A tyrosine on a helix of the target, a predicted acetyltransferase from Chitinimonas, meets the tail of a 76-residue minibinder with both ring contacts and hydrogen bonds.

Target sequence: MMSTSLHPYCEADRPLLRSLELLYSHDFSELTSLSLKEGGYFLNDAQFEQYFLDVHATLIIRHAGKPAGFAIVADHSQLDGRPGVHDVLQFFVLRGLRRLGVGRAAAISLFDRFPGPWEVRQIDANPAAQAFWRKVVAEYSAGDYQERRWQEDDDSGVVQSFIARGHPTETELT

Starting binder: DEELKLARKLARKVIRELNRKPEFAIDKKEISVTPSPSGNSFDIEIRVITKSGRVIILRFSVLKEILEDFLPPQRI

In silico complex, binder last:
């Protein structure tokens, strides 16, 4: 049985996370106009620090002990700022691992790790993400979620809202 | 136009940061974004009425060239 796990970021992980962020931004550049900066990244160091490190949680996703991606979590609503509402700011799984259920397993682990209210947002330009998150949220919440649309200027998308029950460690499972 | 949208996004981010704090829980808000006379920055005014009835007015300027430094990357 191959396991997927979440690991809190530490500074030793910085080169790994920076490389994963580059791969993530490259994938996302297919959907939006992004320009590579002269230093070889889409984000300068200040943006990387702010969006990937100065957050509620930065987690490395590992599968079978190897790097598989990352998840970045906020502890307040990204729609209106309400405290105590978790949001998936960034979420990335290596392309070659997506068909292996790594993304689903990581997302479930994320919801278990951060119990309480969630808002999971996706832009309209990314229908694959909308399909993925609808499926995972519907499964995790047993259908007990609400979906609504959001709009900011030219940006639009959907958001799923639900309560994650959280899991203390379940020691009887393998 | 693109820069104006970024400045409005920054203003909305500031409002969300205020609303994170219980003492500044927002009831009503207004945003004004105006190009500066020099043309190289935006003048931003945020007017907030808290749920306790207090009025907060934030005024600041931001250079156009650094707007992206304060904004999040793409959402999933």
């Amino acid at each position: 049985m191959m396991s997927t796990s979440l690991h809190p970021y530490c500074e030793a992980d910085r080169p790994l996370l920076r490389s994963l962020e580059l791969l993530y931004s490259h994938d996302f550049s297919e959907l939006t106009s992004l320009s590579l900066k002269e230093g070889g990244y889409f984000l300068n160091d200040a943006q990387f620090e702010q969006y990937f490190l100065d957050v509620h949680a930065t987690l490395i996703i590992r599968h079978a002990g190897k790097p598989a991606g990352f998840a970045i979590v906020a502890d307040h609503s990204q729609l209106d700022g309400r405290p105590g509402v978790h949001d998936v700011l960034q979420f990335f799984v290596l392309r070659g691992l997506r068909r292996l259920g790594v993304g689903r397993a990581a997302a479930i682990s994320l919801f278990d790790r951060f119990p309480g209210p969630w808002e999971v947002r996706q832009i309209d330009a990314n229908p694959a993400a909308q399909a993925f998150w609808r499926k995972v949220v519907a499964e995790y919440s047993a259908g007990d979620y609400q979906e609504r649309r959001w709009q900011e200027d030219d940006d639009s998308g959907v958001v799923q809202s639900f309560i994650a029950r959280g899991h203390p460690t379940e020691t009887e499972l393998t | 136009d693109e820069e104006l949208k970024l400045a409005r996004k920054l203003a909305r981010k500031v409002i969300r940061e205020l609303n994170r704090k219980p003492e500044f829980a927002i009831d009503k808000k207004e945003i004004s974004v105006t190009p500066s006379p020099s043309g190289n920055s935006f003048d931003i005014e945020i007017r907030v009425i808290t749920k306790s009835g207090r009025v907060i007015i934030l005024r600041f300027s931001v250079l156009k060239e650094i707007l992206e430094d304060f904004l999040p990357p793409q959402r999933i």

That tyrosine is Y51. The binder's C-terminal tail runs past it toward target Y24, F28 and F91, while the binder's first helix turns basic side chains toward acidic target segments at 75–81 and 152–155. All structures and binding changes described here are computed predictions, not measurements. Each variant is made from and compared with the baseline, the best design so far, and mutations always refer to the binder.

## Variant 1: K5R+R16K

Binder K5 forms a salt bridge with target D154, and binder R16 lies along target Q78 to G81. Should the binder carry K5R+R16K, its affinity is predicted to hold steady. R5 keeps the bridge, and K16 pairs with target E152 as binder R12 lets go of it. Conserved charge probably explains the tolerance. Neither mutation is kept.

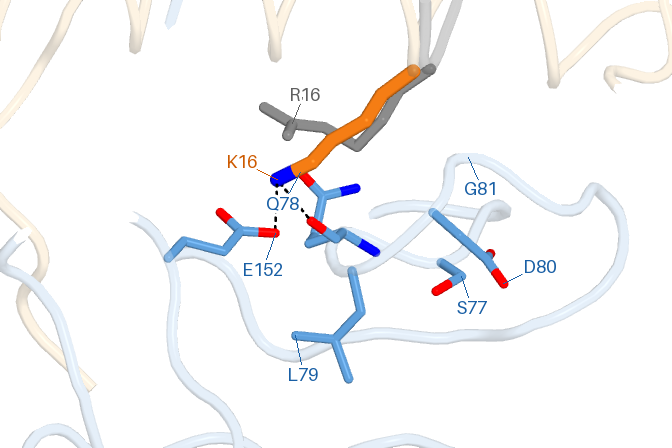
R16K beside target S77 to G81 and E152, with the old side chain gray, the new one orange and target residues blue. Throughout, dashed lines are the polar contacts of just the one model drawn; the description keeps to bonds found in a majority of the models.

## Variant 2: R8D+P73S

Binder R8 pairs with target D153, and binder P73 rests against target Y51 and Q90. For this binder, R8D+P73S is predicted to hinder binding, and it is dropped. The variant cannot be placed reliably on the target. Charge repulsion near D153 or a looser tail could each be responsible.

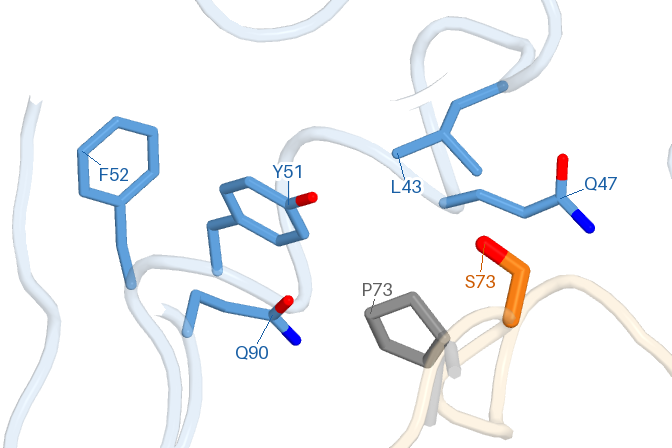
P73S near target L43, Y51 and Q90.

## Variant 3: D69N

Tail residue D69 hydrogen-bonds to target N44. For the D69N variant, the computed strength of binding persists. The N44 bond disappears, but the backbone of N69 bonds to target Y51, which may compensate. The baseline retains D69.

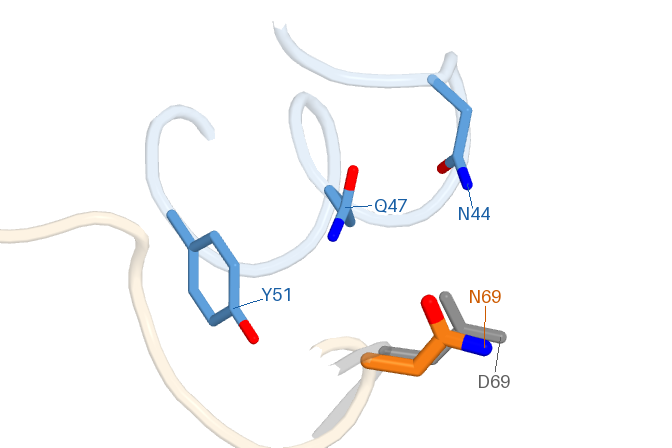
D69N with target N44, Q47 and Y51.

## Variant 4: K21L+R75Y

Binder K21, in a loop, has no lasting target contact, while tail residue R75 lies against the similarly charged target R121. It seems that K21L+R75Y is inconsequential for predicted binding, and the baseline stands. L21 remains uninvolved. Y75 touches target Y24, F28, L34 and Q90 and hydrogen-bonds to S25, gains perhaps offset as binder P73 leaves target Y51.

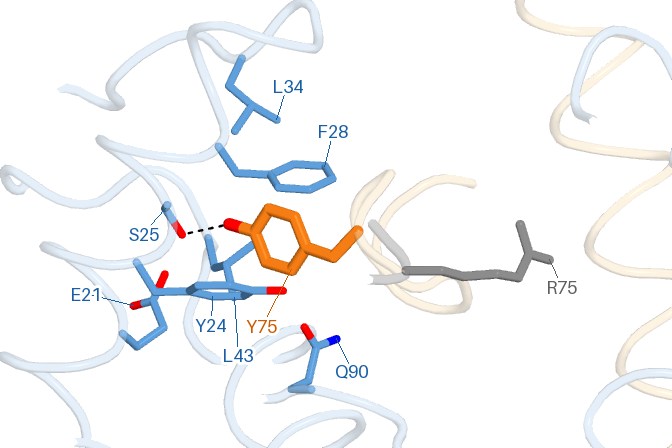
R75Y among target Y24, S25, F28, L34 and Q90.

## Variant 5: R59S+R75F

Binder R59, on the third strand, makes no consistent target contact, and R75 again starts beside target R121. The model says R59S+R75F leaves the interface about as strong as before, so neither mutation is adopted. S59 finds no partner, and F75 contacts target F28. Removing the like-charge pairing apparently is not enough in this setting.

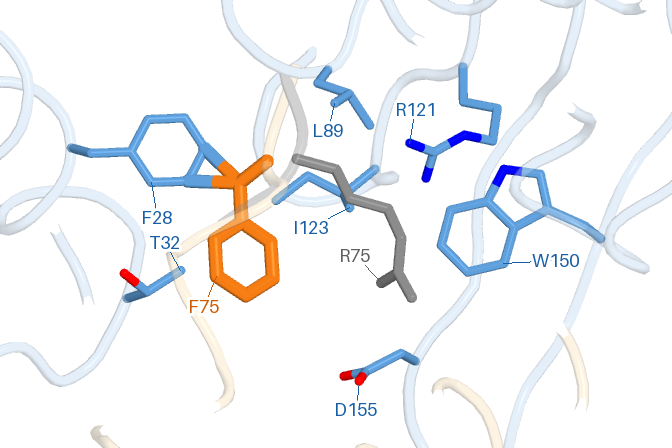
R75F near target F28, T32 and R121.

## Variant 6: P72V

Tail residue P72 rests on target Y51. With P72V, the binder's affinity is expected to rise, and this variant becomes the baseline. V72 touches both Q50 and Y51 of the target. On the binder helix, K13 gains a hydrogen bond to target Q50 and R20 a salt bridge to target D54, although binder E17 also approaches that acid. Valine stays nonpolar while lifting proline's backbone constraint, which plausibly lets the tail and helix settle differently.

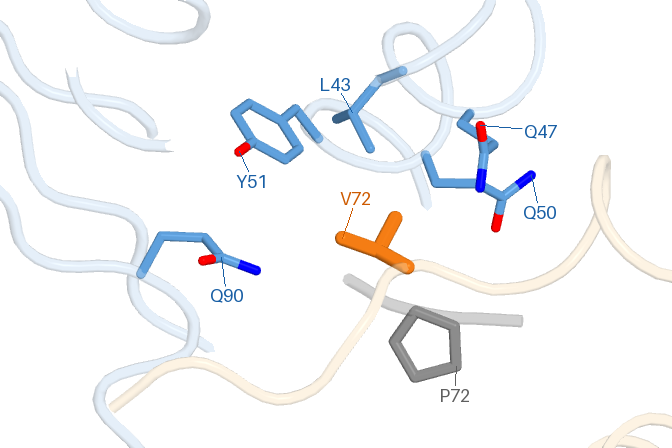
P72V beside target Q47, Q50 and Y51.

## Variant 7: N19E

N19, on the binder helix, touches target D80 and G81 and hydrogen-bonds to the D80 backbone. For this binder, N19E hinders modelled binding and is discarded. E19 bonds to the G81 backbone instead, and binder R16 and R20 lose contacts with that loop. A longer, negative side chain probably sits poorly beside D80.

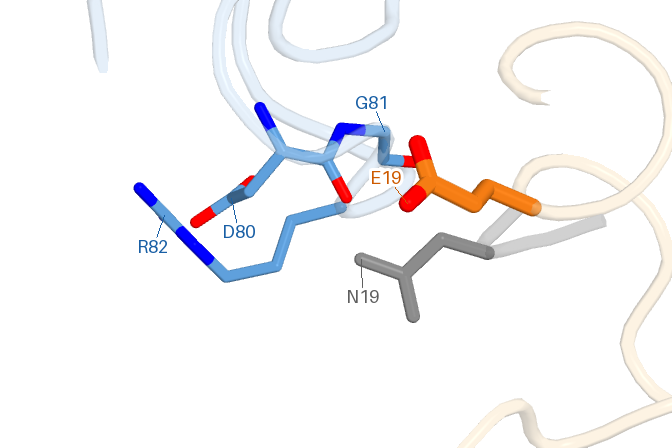
N19E at target D80, G81 and R82.

## Variant 8: D69A

Binder D69 now touches target A46 as well as bonding to N44. For the D69A variant, the predicted strength of binding shrinks, so D69 stays. Alanine trades those contacts for a backbone bond to target Q50, and binder L71 loses its bond to target Q47. Asparagine is tolerated in the starting design without the N44 bond, so size or polarity may matter more than that bond or the charge.

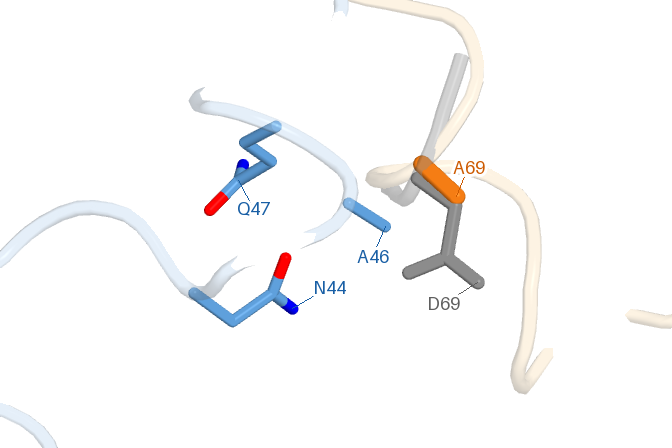
D69A with target N44, A46 and Q47.

## Variant 9: R8Y+E68N

Binder R8 and tail residue E68 form salt bridges with target D153 and K37, respectively. Placed in the baseline, R8Y+E68N seems unfavorable to predicted binding and is not kept. Y8 has no stable partner, and N68 makes only a backbone bond to target Q47. Losing either charge pair could account for the decline.

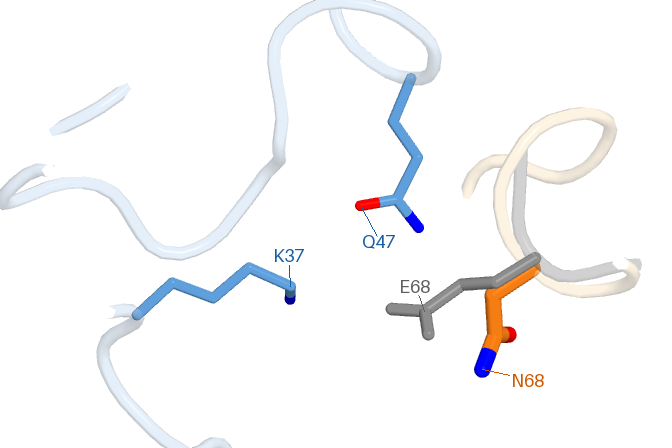
E68N near target K37 and Q47.

## Variant 10: V72M+R75V

Binder V72 touches target Q50 and Y51. In this baseline, binder R75 lies against target Y24, S25 and F28, pairs with E21 and hydrogen-bonds to S25 and N126. The model says V72M+R75V weakens the interface, and the baseline stands. M72 shifts to target L43 and Y51, while V75 keeps only Y24 and F28. Valine may be too short at 75, though methionine could also displace the tail.

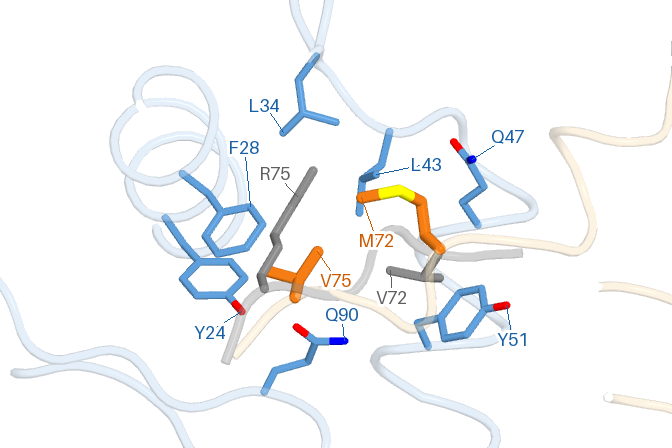
V72M+R75V among target Y24, F28, L43 and Y51.

## Variant 11: R75F+I76T

Binder R75 has the same partners. The terminal I76 touches target V88 to Q90, R121 and Q122, and its backbone bonds to that of I123. Should the binder carry R75F+I76T, its affinity is predicted to rise, and both mutations join the baseline. F75 nestles against target Y24, S25, F28 and L34, while T76 keeps the I123 bond and sheds the other contacts. An aromatic ring plausibly suits this largely nonpolar patch, but R75F brings no gain in variant 5, so T76 or the presence of V72 may matter.

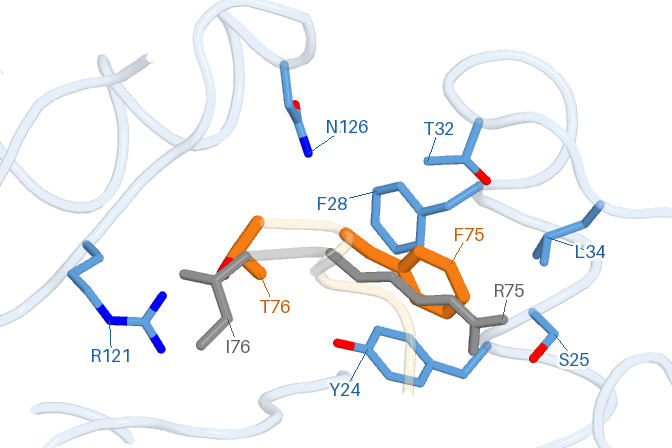
R75F+I76T with target Y24, F28, L34, R121 and N126.

## Variant 12: R12Y+E17N

On the binder helix, R12 bridges to target E152 and D153, and E17 sits near target D54. For this binder, R12Y+E17N helps predicted binding, and both are carried forward. Y12 lies against E152 and D153 and hydrogen-bonds to the latter, while binder R16 takes over the E152 bridge. N17 only grazes D54. The gain could come from the ring's fit, relief of repulsion at 17, or both.

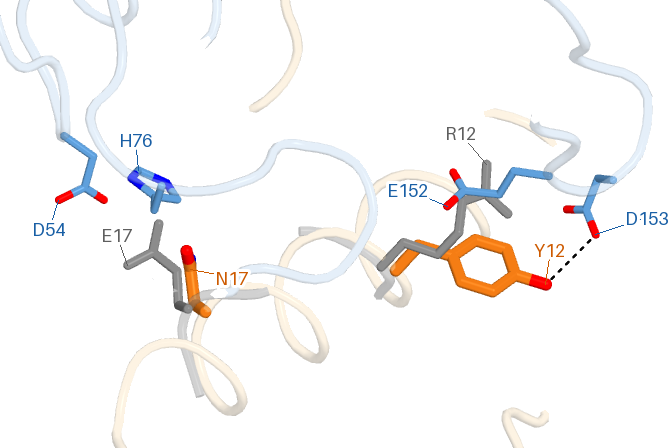
R12Y+E17N with target D54, H76, E152 and D153.

## Variant 13: K13A+R16M

Binder K13 hydrogen-bonds to target Q50, and binder R16 spans target Q78 to G81 while pairing with E152. For the K13A+R16M variant, the computed strength of binding shrinks sharply, and the pair is rejected. No dependable bound arrangement emerges. These long, basic side chains may anchor the helix, although their separate contributions are unresolved.

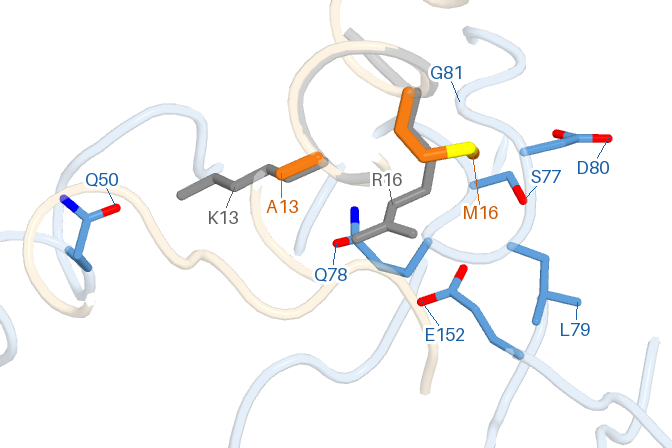
K13A+R16M laid onto the earlier design's pose, near target Q50, S77 to G81 and E152.

## Variant 14: E68K

Binder E68 pairs with target K37 and touches Q47. It seems that E68K, placed in the baseline, is unfavorable to modelled binding, so E68 stays. K68 retains only the backbone bond to Q47, and binder Q74 loses hold of target R121 and I123. Together with variant 9, this suggests that an acid is preferred opposite K37.

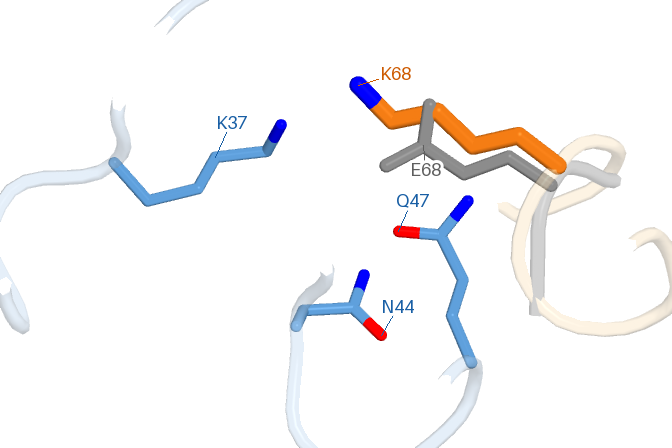
E68K beside target K37, N44 and Q47.

## Variant 15: N19Y+F75V

Binder N19 bonds to the backbone of target D80, and binder F75 fills the patch around target Y24 and F28. The model says N19Y+F75V weakens the interface, and neither mutation is kept. Y19 makes no lasting contact, and V75 moves to target strand residues L89 and R121 to I123. Valine again may be too small for the patch, but the lost D80 bond is another candidate cause.

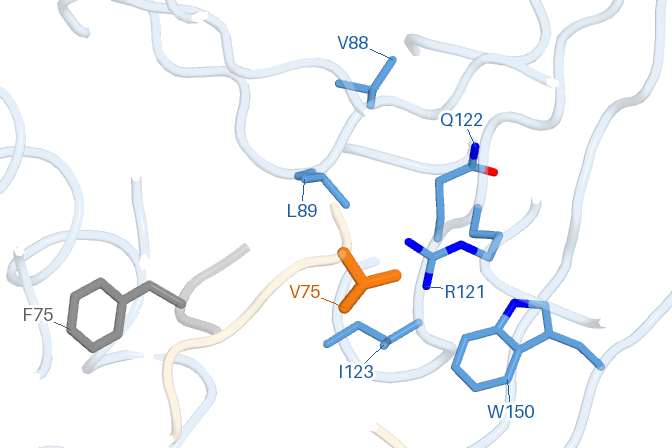
F75V near target L89 and R121 to I123, with the old binder laid onto the new pose.

## Variant 16: D69K+T76I

Binder D69 contacts target N44 and A46, while binder T76 bonds to the backbone of target I123 and touches A129. With D69K+T76I, affinity is expected to fall steeply, and the baseline stands. K69 makes only a backbone bond to target Q50, and I76 abandons I123 for target F28, F91 and W133. Binder E68 also loses target K37. The tail appears to shift at the expense of its polar contacts, and either mutation could drive this.

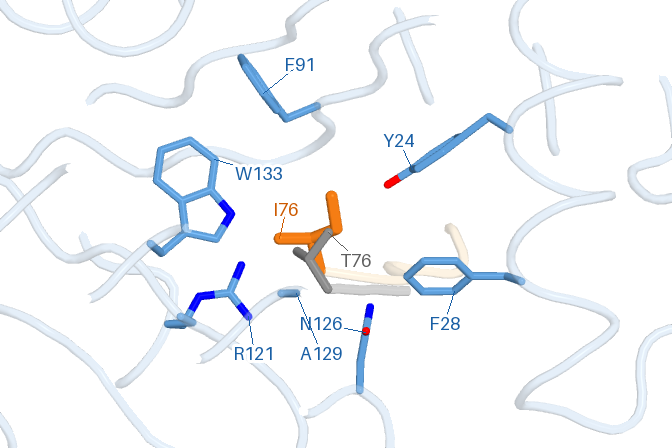
T76I among target F28, F91, A129 and W133.

## Variant 17: K9R+N19S

On the binder helix, K9 pairs with target D155 and N19 bonds to the backbone of target D80. For this binder, K9R+N19S is predicted to be binding-neutral and is not adopted. R9 and S19 preserve those interactions, which probably explains the tolerance, especially as the D80 bond is absent from the weaker-modelled E19 and Y19 variants.

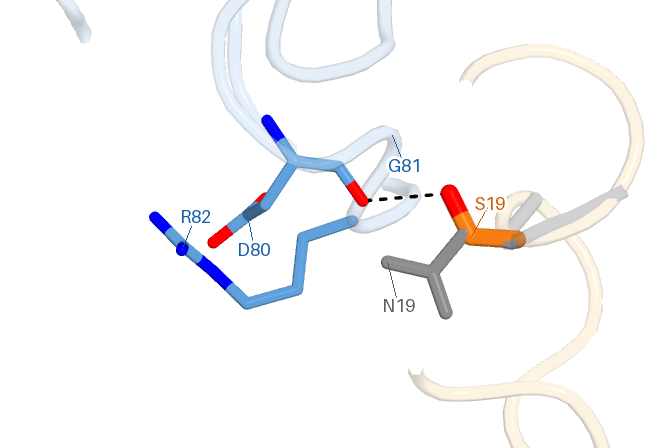
N19S at target D80, G81 and R82.

## Final design and target preferences

The best design carries R12Y+E17N+P72V+R75F+I76T. It is predicted to bind far better than the starting binder, with a confidently modelled interface.

Final binder: DEELKLARKLAYKVIRNLNRKPEFAIDKKEISVTPSPSGNSFDIEIRVITKSGRVIILRFSVLKEILEDFLVPQFT

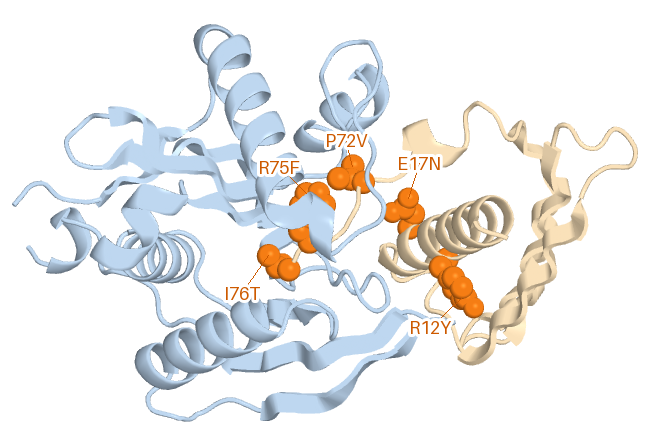
The final complex, with the target pale blue, the binder pale orange and side chains that differ from the start as orange spheres.

Along the binder helix, the predictions favor basic residues at 5, 8, 9, 16 and 20, facing target D154, D153, D155, E152 and D54, respectively, with lysine at 13 reaching target Q50. Lysine and arginine appear interchangeable where tested. Tyrosine at 12 and neutral asparagine at 17 are favored as a pair. Position 19 suits a small polar side chain that can bond to the backbone of target D80.

In the binder tail, the predictions favor an acid at 68, aspartate or perhaps asparagine at 69, and valine at 72. They also favor phenylalanine at 75, against target Y24, F28 and L34, combined with threonine at 76, whose backbone pairs with target I123. Changes to avoid are charge reversal at 68, alanine at 69 and glutamate at 19. On the less direct evidence of paired mutations, the predictions also disfavor removing the positive charge at 8 or at 13 and 16 together, shrinking 75 to valine, and combining lysine at 69 with isoleucine at 76.